Nanobody variants against an (S)-ureidoglycine aminohydrolase cupin domain protein

This site, on an (S)-ureidoglycine aminohydrolase cupin domain-containing protein from Gammaproteobacteria, mixes hydrophobic side chains with charges and exposed loop backbone. A binder has to cover the greasy parts without leaving buried polar groups unpaired.

Target sequence: MKLVETQDVNAYEPPAHFGVSCVKIQGEETGLTKFWQGLSTFEADGGADWQYGAGTFGAETEKTYFVVEGEITVENEAGEQFVAGPQASISMLPNEKRKMWVSGGSKAVVLVTITAPNA

Starting nanobody (VHH): EVQLVESGGRLVRTGGSLRLSCAASGSTSSIAASGWFRQAPGKEREVVALFDLIEEHTWHADFVKGRFTISRDNAKNTVYLQMNSLKPEDTAVYYCAAALAGEKDYYWGQGTQVTVSS

The two are predicted to dock like this:
């Protein structure tokens, strides 16, 4: 059992993301083997470019966003848009190519949960 | 374009340790993951360990857990494989690999030979 305070974790900015600061709060470092969690703080103009299309690295994983603060929009390859505010959750299935951006006019805070790859 | 250069493979005794390095050069800002695969003679190439830069997570194959550790130095664009408690069955050519964000194929280094003797 490991407690993590987010202020004690170094932040990073992932590749293909913009206007965001991420902290990994639970994962292999805390003894998890099947999934991990991060907390992402997006500036009002932040987001993530297209990710996880079939055949790309990590495309077989399952991911969720849970919105803690603010509003985000997630768009899939078919052009469907999903707008999520606080306490909303979005599932992203294997091979679903998608992008996202902050859409509420202020910063957004998102809890990210993602499965470990089955390599 | 990304180029990967492995180093550090050599002959070591059973129970020994070895650290492999893989330096990336070129257009490295789009690397979404990097890691290590290995191929023993007559065997298929298999994944050993991966460093996920998007989620900042490491993954290790079950056959190396507790013995091998992947790590990364972001300032040097270099990924490492610390190999401890080496066994003869770890003998293989070890390949560095990198995946670019949104791209299907891996980029590969030329490989480095690791030989574990009794």
């Amino acid at each position: 059992m490991k407690l993590v305070e987010t202020q004690d974790v170094n932040a990073y900015e992932p590749p293909a993301h913009f206007g965001v600061s991420c902290v990994k709060i639970q994962g292999e470092e805390t003894g998890l083997t099947k999934f991990w969690q991060g907390l992402s703080t997006f500036e009002a103009d932040g987001g993530a470019d297209w990710q996880y299309g079939a055949g790309t690295f990590g495309a077989e994983t399952e991911k969720t966003y849970f919105v803690v603060e603010g509003e985000i929009t997630v768009e899939n390859e078919a052009g469907e848009q999903f707008v999520a505010g606080p306490q909303a959750s979005i599932s992203m299935l294997p091979n679903e190519k998608r992008k996202m951006w902050v859409s509420g006019g202020s910063k957004a805070v998102v809890l990210v949960t993602i499965t470990a790859p089955n390599a | 374009e990304v180029q990967l250069v492995e180093s550090g493979g050599r002959l070591v005794r059973t129970g020994g340790s070895l650290r492999l390095s893989c330096a990336a050069s070129g257009s490295t800002s789009s690397i979404a993951a990097s890691g290590w695969f290995r191929q023993a003679p007559g065997k298929e190439r298999e994944v050993v360990a991966l460093f996920d830069l998007i989620e900042e997570h490491t993954w290790h194959a079950d056959f190396v857990k507790g013995r091998f550790t992947i790590s990364r130095d972001n300032a040097k664009n270099t990924v490492y494989l610390q190999m401890n408690s080496l066994k003869p069955e770890d003998t293989a050519v070890y390949y560095c690999a990198a995946a670019l964000a949104g791209e299907k194929d891996y980029y590969w280094g030329q490989g480095t030979q690791v030989t574990v003797s009794s």

All structures and outcomes here were predicted computationally, and none was tested at the bench. Each step was made on, and compared with, the best design so far, called the reference, and its mutations carried forward only if it became the new reference. Mutated residues are always the binder's, and the partners they touch are the target's.

Step 1 was D52V, at a CDR2 aspartate that lay against target F57. Predicted binding was weaker, and the binder could not be placed reliably. Valine might seem the better neighbor for a phenyl ring, but the aspartate may have helped shape the loop.

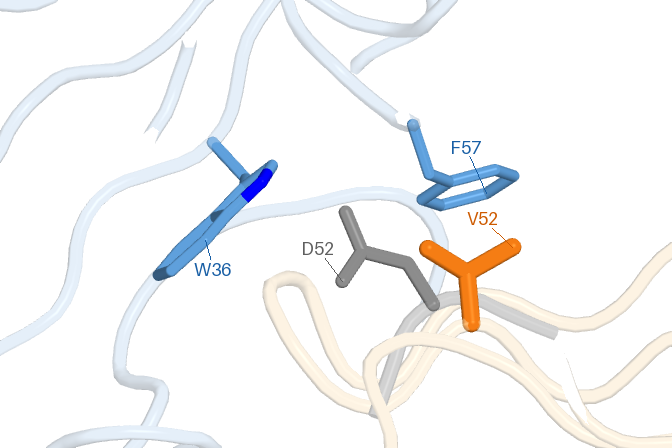
D52V beside target W36 and F57, with the old side chain gray, the new one orange and target residues blue. Dashes in these pictures mark polar contacts in a single prediction; the text follows the consensus of the predictions, so the two can differ.

Step 2 was I31Y/E55F. I31 in CDR1 grazed P15, while E55 in CDR2 touched W36 and I114, formed a salt bridge with K63, and hydrogen-bonded to Y52 and, through its backbone, Y12. Predicted affinity was about the same. Y31 still only grazed P15, and F55 rested on W36, V112 and I114, perhaps offsetting lost polar bonds with hydrophobic contact.

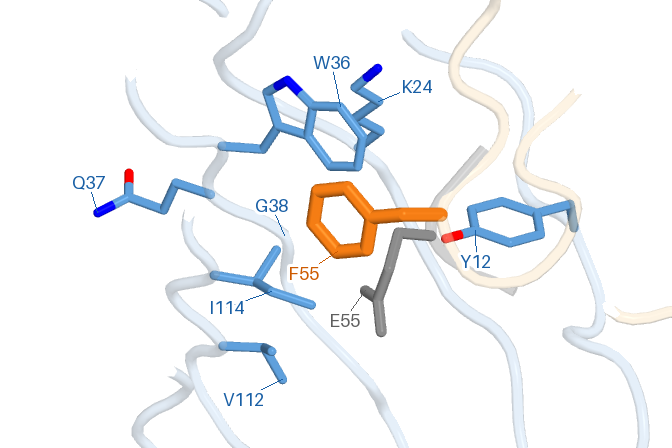
E55F with target W36, V112 and I114.

Step 3, I54M, changed a CDR2 residue that leaned on P15 and hydrogen-bonded to Y12 through its backbone. The calculation had no real preference. Methionine reached Q51 as well as P15 but lost the Y12 bond, possibly an even trade.

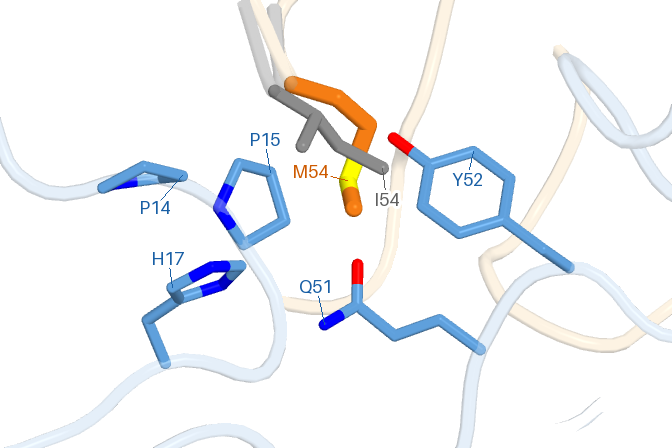
I54M near target P15 and Q51.

In step 4, K104S shortened a CDR3 lysine resting on G55. Predicted binding was essentially unchanged. Serine also met G55, suggesting that this contact needed neither length nor positive charge.

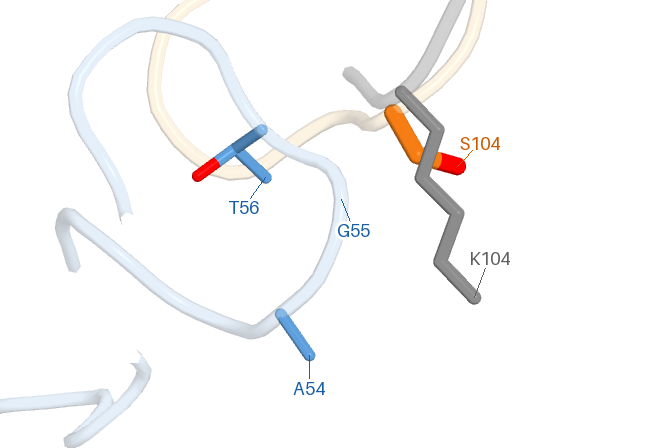
K104S beside target A54, G55 and T56.

Step 5 was E56G/H57L in CDR2, where E56 touched Y12 and made a backbone hydrogen bond to K24, and H57 lay against E28 and W36. The pair was disfavored by the calculation and gave no dependable complex. Glycine may have loosened the loop, or leucine may have suited the acidic E28 poorly.

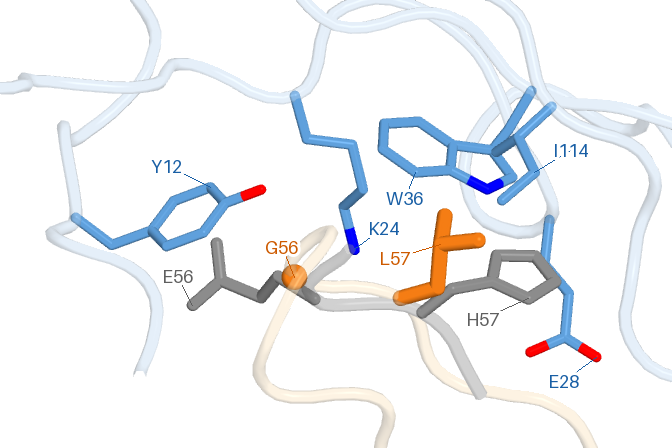
E56G/H57L with target Y12, K24, E28 and W36.

Step 6, S29W, enlarged a CDR1 serine that only brushed P15. Predicted affinity stayed about level. Tryptophan covered A16 and H17 and formed a backbone-to-backbone hydrogen bond with A16, so the contacts do not explain the lack of gain.

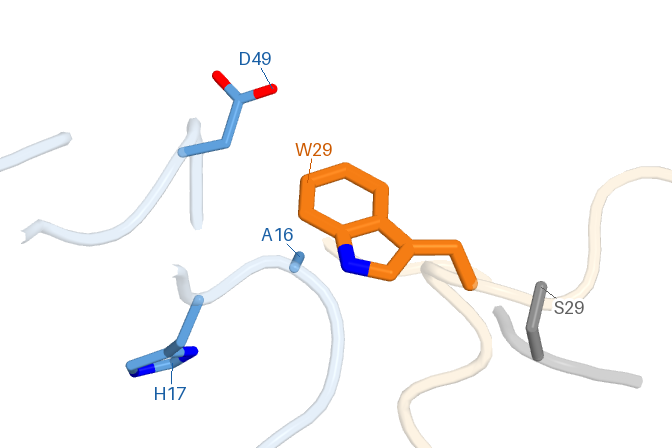
S29W near target A16, H17 and D49.

Step 7 was E55W, replacing the glutamate that bonded to Y12, Y52 and K63 beside W36 and I114. Predicted binding was stronger, and this became the reference. The indole spread across the strand residues K24, W36, G38, V112 and I114, and binder H57 gained a hydrogen bond to E28. Tryptophan probably filled this largely nonpolar patch more fully than phenylalanine had, enough to outweigh the lost polar bonds.

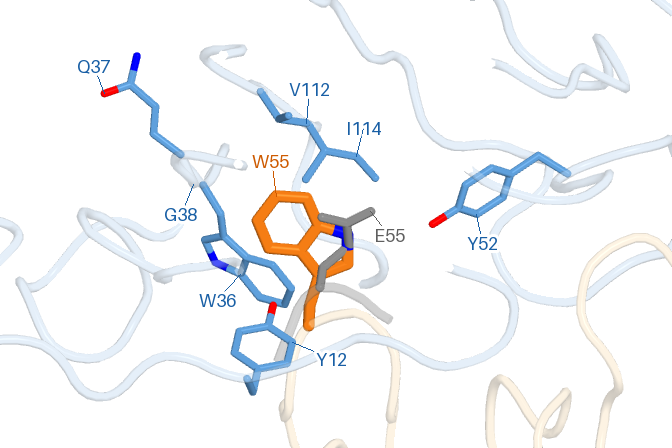
E55W with target W36, G38, V112 and I114.

Step 8, I54A, trimmed the isoleucine that touched P15 and bonded to Y12. The calculation was indifferent. Alanine kept both interactions, which suggests that the backbone mattered more here than side-chain size.

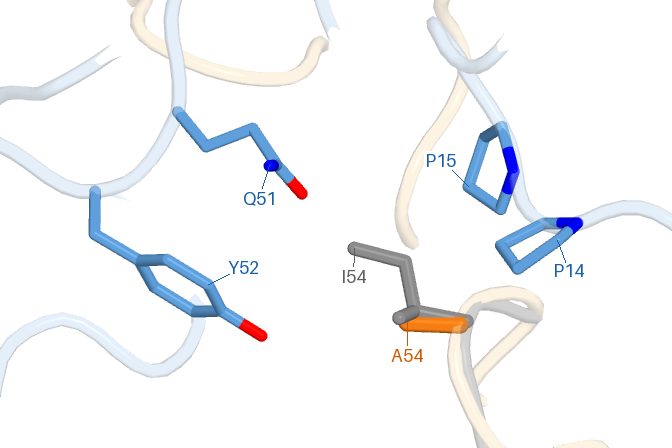
I54A near target P14 and P15.

Step 9 put S29W on the W55 background, where the serine skimmed P15 and A16. Predicted affinity was higher, making S29W/E55W the reference. Tryptophan made the same contacts with A16 and H17 as in step 6, so these alone do not account for the difference. They may have paid off only once CDR2 was better anchored.

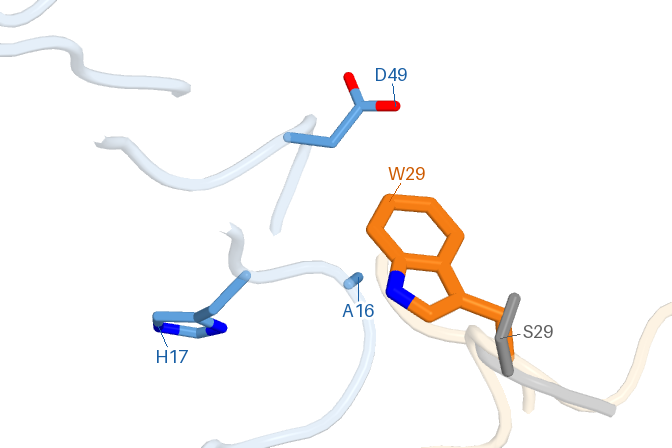
S29W beside target A16, H17 and D49.

Step 10 was W59V, at a CDR2 tryptophan lying on the target's C-terminal A119. The calculation disfavored it. Valine held no lasting contact, and despite some new packing nearby, binder L53, H57 and G102 lost interactions with P15, E28 and K97, respectively. The large ring may have helped set the angle of the whole binder.

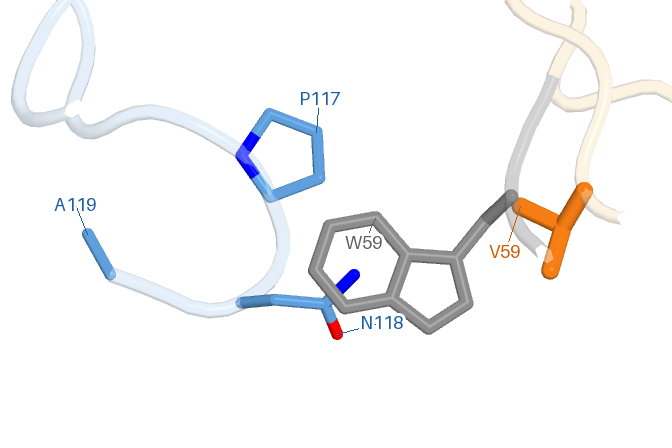
W59V near target P117, N118 and A119.

In step 11, S30I/D52V changed a CDR1 serine at the fringe of P15 and A16, along with the aspartate against F57. Predicted binding was far weaker, with no reliable placement. Step 1 makes D52V the likelier cause, although S30I was never tested alone.

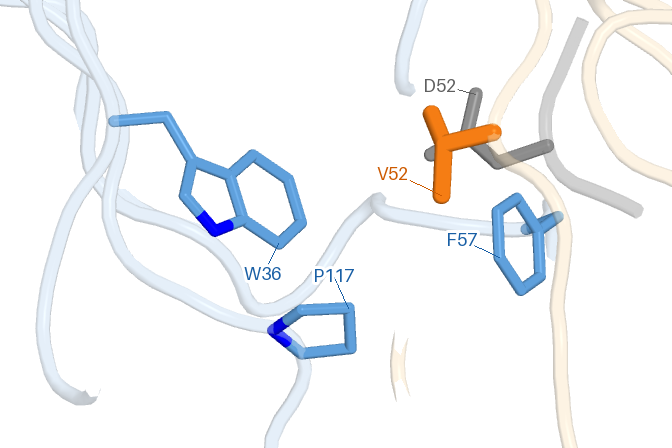
D52V with target W36, F57 and P117.

Step 12, G102Y, replaced a CDR3 glycine whose backbone hydrogen-bonded to K97. Predicted affinity came out much lower. That bond disappeared, and tyrosine made only glancing contact with A16, W50 and T56. The loop probably needed glycine's small size or conformational freedom to reach the lysine.

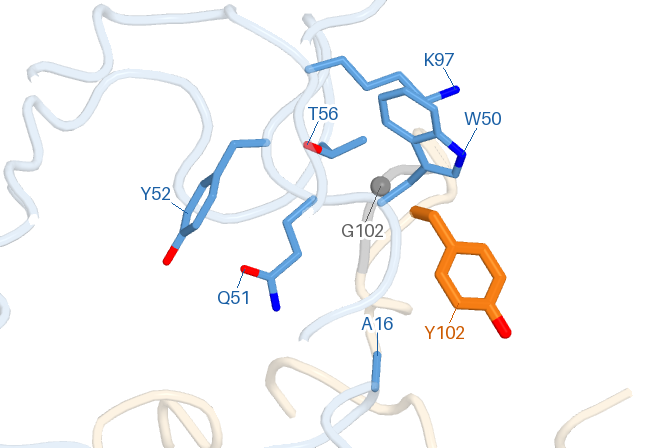
G102Y among target A16, W50, T56 and K97.

Step 13 was D52I/H57M. D52 touched F57, while H57 lay on W36 and hydrogen-bonded to E28. This variant had weaker predicted binding. Isoleucine still met F57, but methionine scarcely reached K24 and E28, and binder W55 traded packing on K24, Q37 and G38 for F57 contact and a backbone bond to K24. Losing histidine's hydrogen bond is a plausible cause, though either mutation could have contributed.

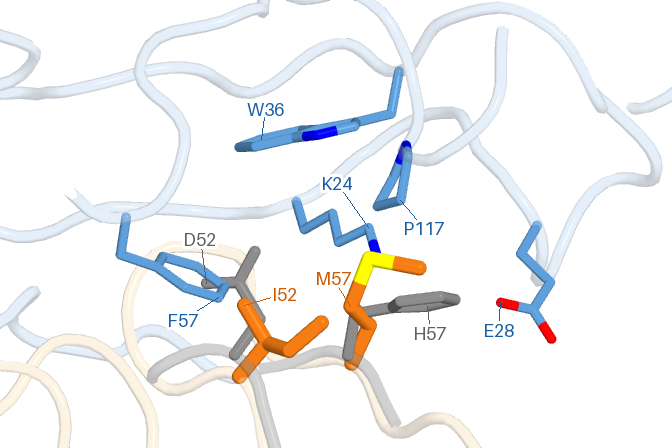
D52I/H57M with target K24, E28, W36 and F57.

Step 14, W55F/A101Y, altered the tryptophan on the strand patch and a CDR3 alanine lightly touching A16, W50 and Q51. It was strongly disfavored by the calculation, and no trustworthy complex emerged. The smaller ring likely covered less of the patch, and tyrosine may have crowded the target's loops.

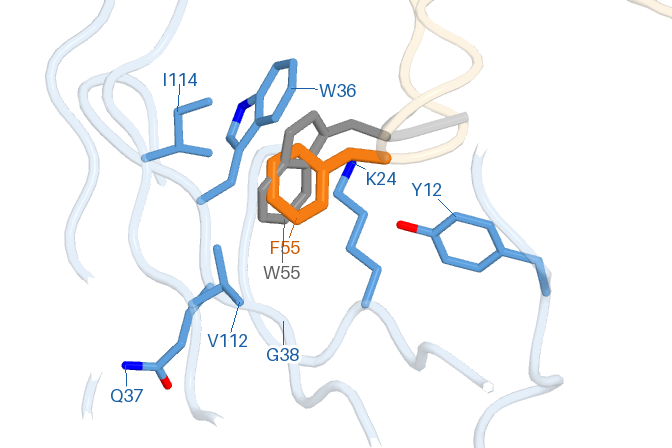
W55F with target K24, W36, V112 and I114.

Step 15 was H57W/D105K, changing the histidine at E28 and W36 and a CDR3 aspartate with no consistent partner. Predicted binding was much weaker, and the binder's position was uncertain. Tryptophan may have been too bulky beside E28, although the charge reversal could also have disturbed CDR3.

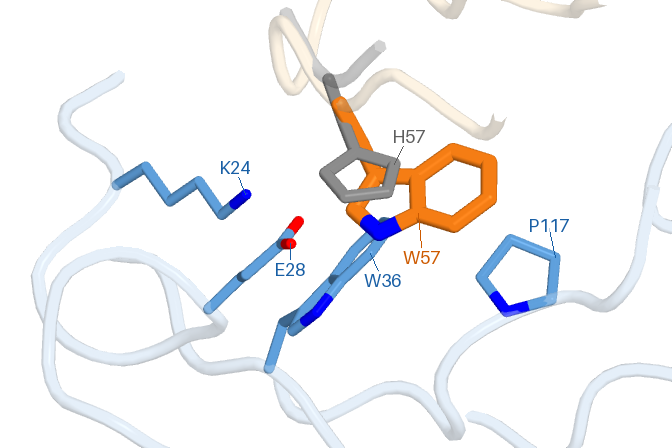
H57W, laid onto the earlier design's pose, with target K24, E28 and W36.

In step 16, I54V/A99Q changed the isoleucine at Y12 and P15 and a CDR3 alanine against F57. The calculation favored the pair, and it became the reference. Valine kept the old contacts, while glutamine lay on T56 and hydrogen-bonded to the backbone of G55 and F57. Binder W55 also gained a backbone bond to K24, and binder W59 reached F57. An amide suits exposed backbone and position 54 had been tolerant, but neither mutation was isolated.

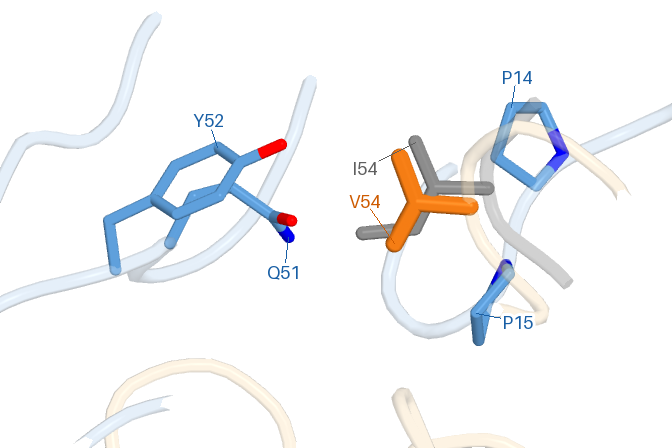
I54V near target P14, P15, Q51 and Y52.

Step 17 was Q99T/K104E, replacing the glutamine bonded to G55 and F57 and the lysine resting on G55. Predicted affinity was far lower. Threonine touched G55 through F57 but hydrogen-bonded only to G55, and glutamate bonded to Y52. Target F57 exchanged binder D52 and W59 for binder F37 and A97, so the interface may have shifted into a poorer fit despite its new contacts.

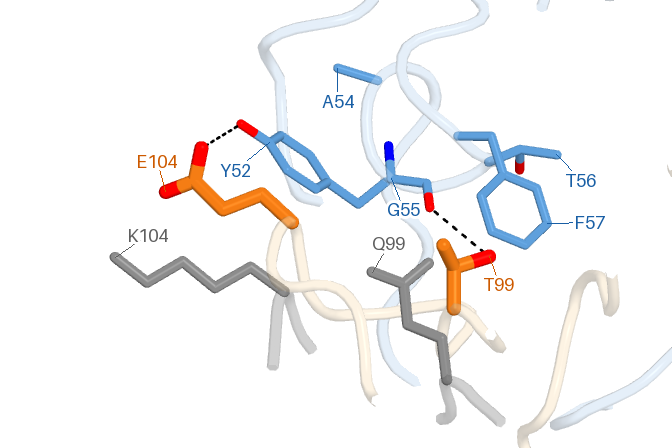
Q99T/K104E with target Y52, G55, T56 and F57.

The best design overall was S29W/I54V/E55W/A99Q from step 16, with far stronger predicted binding than the start and a confidently modelled interface.

Its sequence: EVQLVESGGRLVRTGGSLRLSCAASGSTWSIAASGWFRQAPGKEREVVALFDLVWEHTWHADFVKGRFTISRDNAKNTVYLQMNSLKPEDTAVYYCAAQLAGEKDYYWGQGTQVTVSS

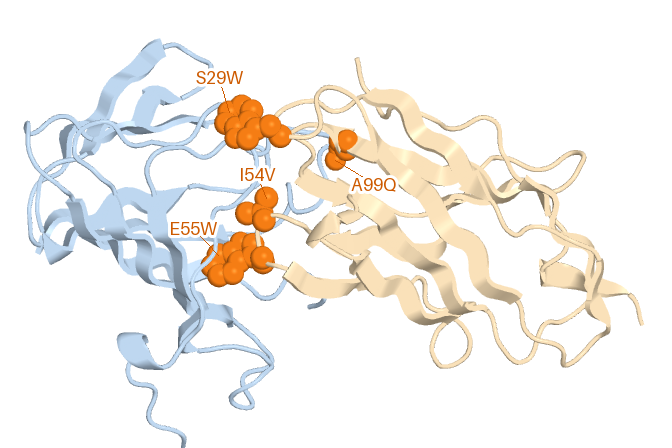
The whole final complex, with the target pale blue, the binder pale orange and side chains that differ from the start as orange spheres.

Against this target, the predictions favor an interface centered on CDR2, with tryptophan at binder position 55 covering the strand patch around W36, V112 and I114, and histidine at 57 hydrogen-bonding to E28. With that in place, they favor tryptophan at 29 over A16 and H17. Around target F57 they favor keeping binder D52 and W59, and probably a glutamine at 99 to pair with the loop backbone. Glycine at 102 preserves the bond to K97, while position 54 accepts several nonpolar side chains.

The predictions argue against valine at 52 or 59 and tyrosine at 102. More tentatively, since the evidence came from paired mutations, they argue against replacing binder H57, shrinking W55 or putting an acid at 104, where serine was tolerated. Overall, they favor large aromatics where the target offers a broad surface, with the surrounding hydrogen bonds kept intact.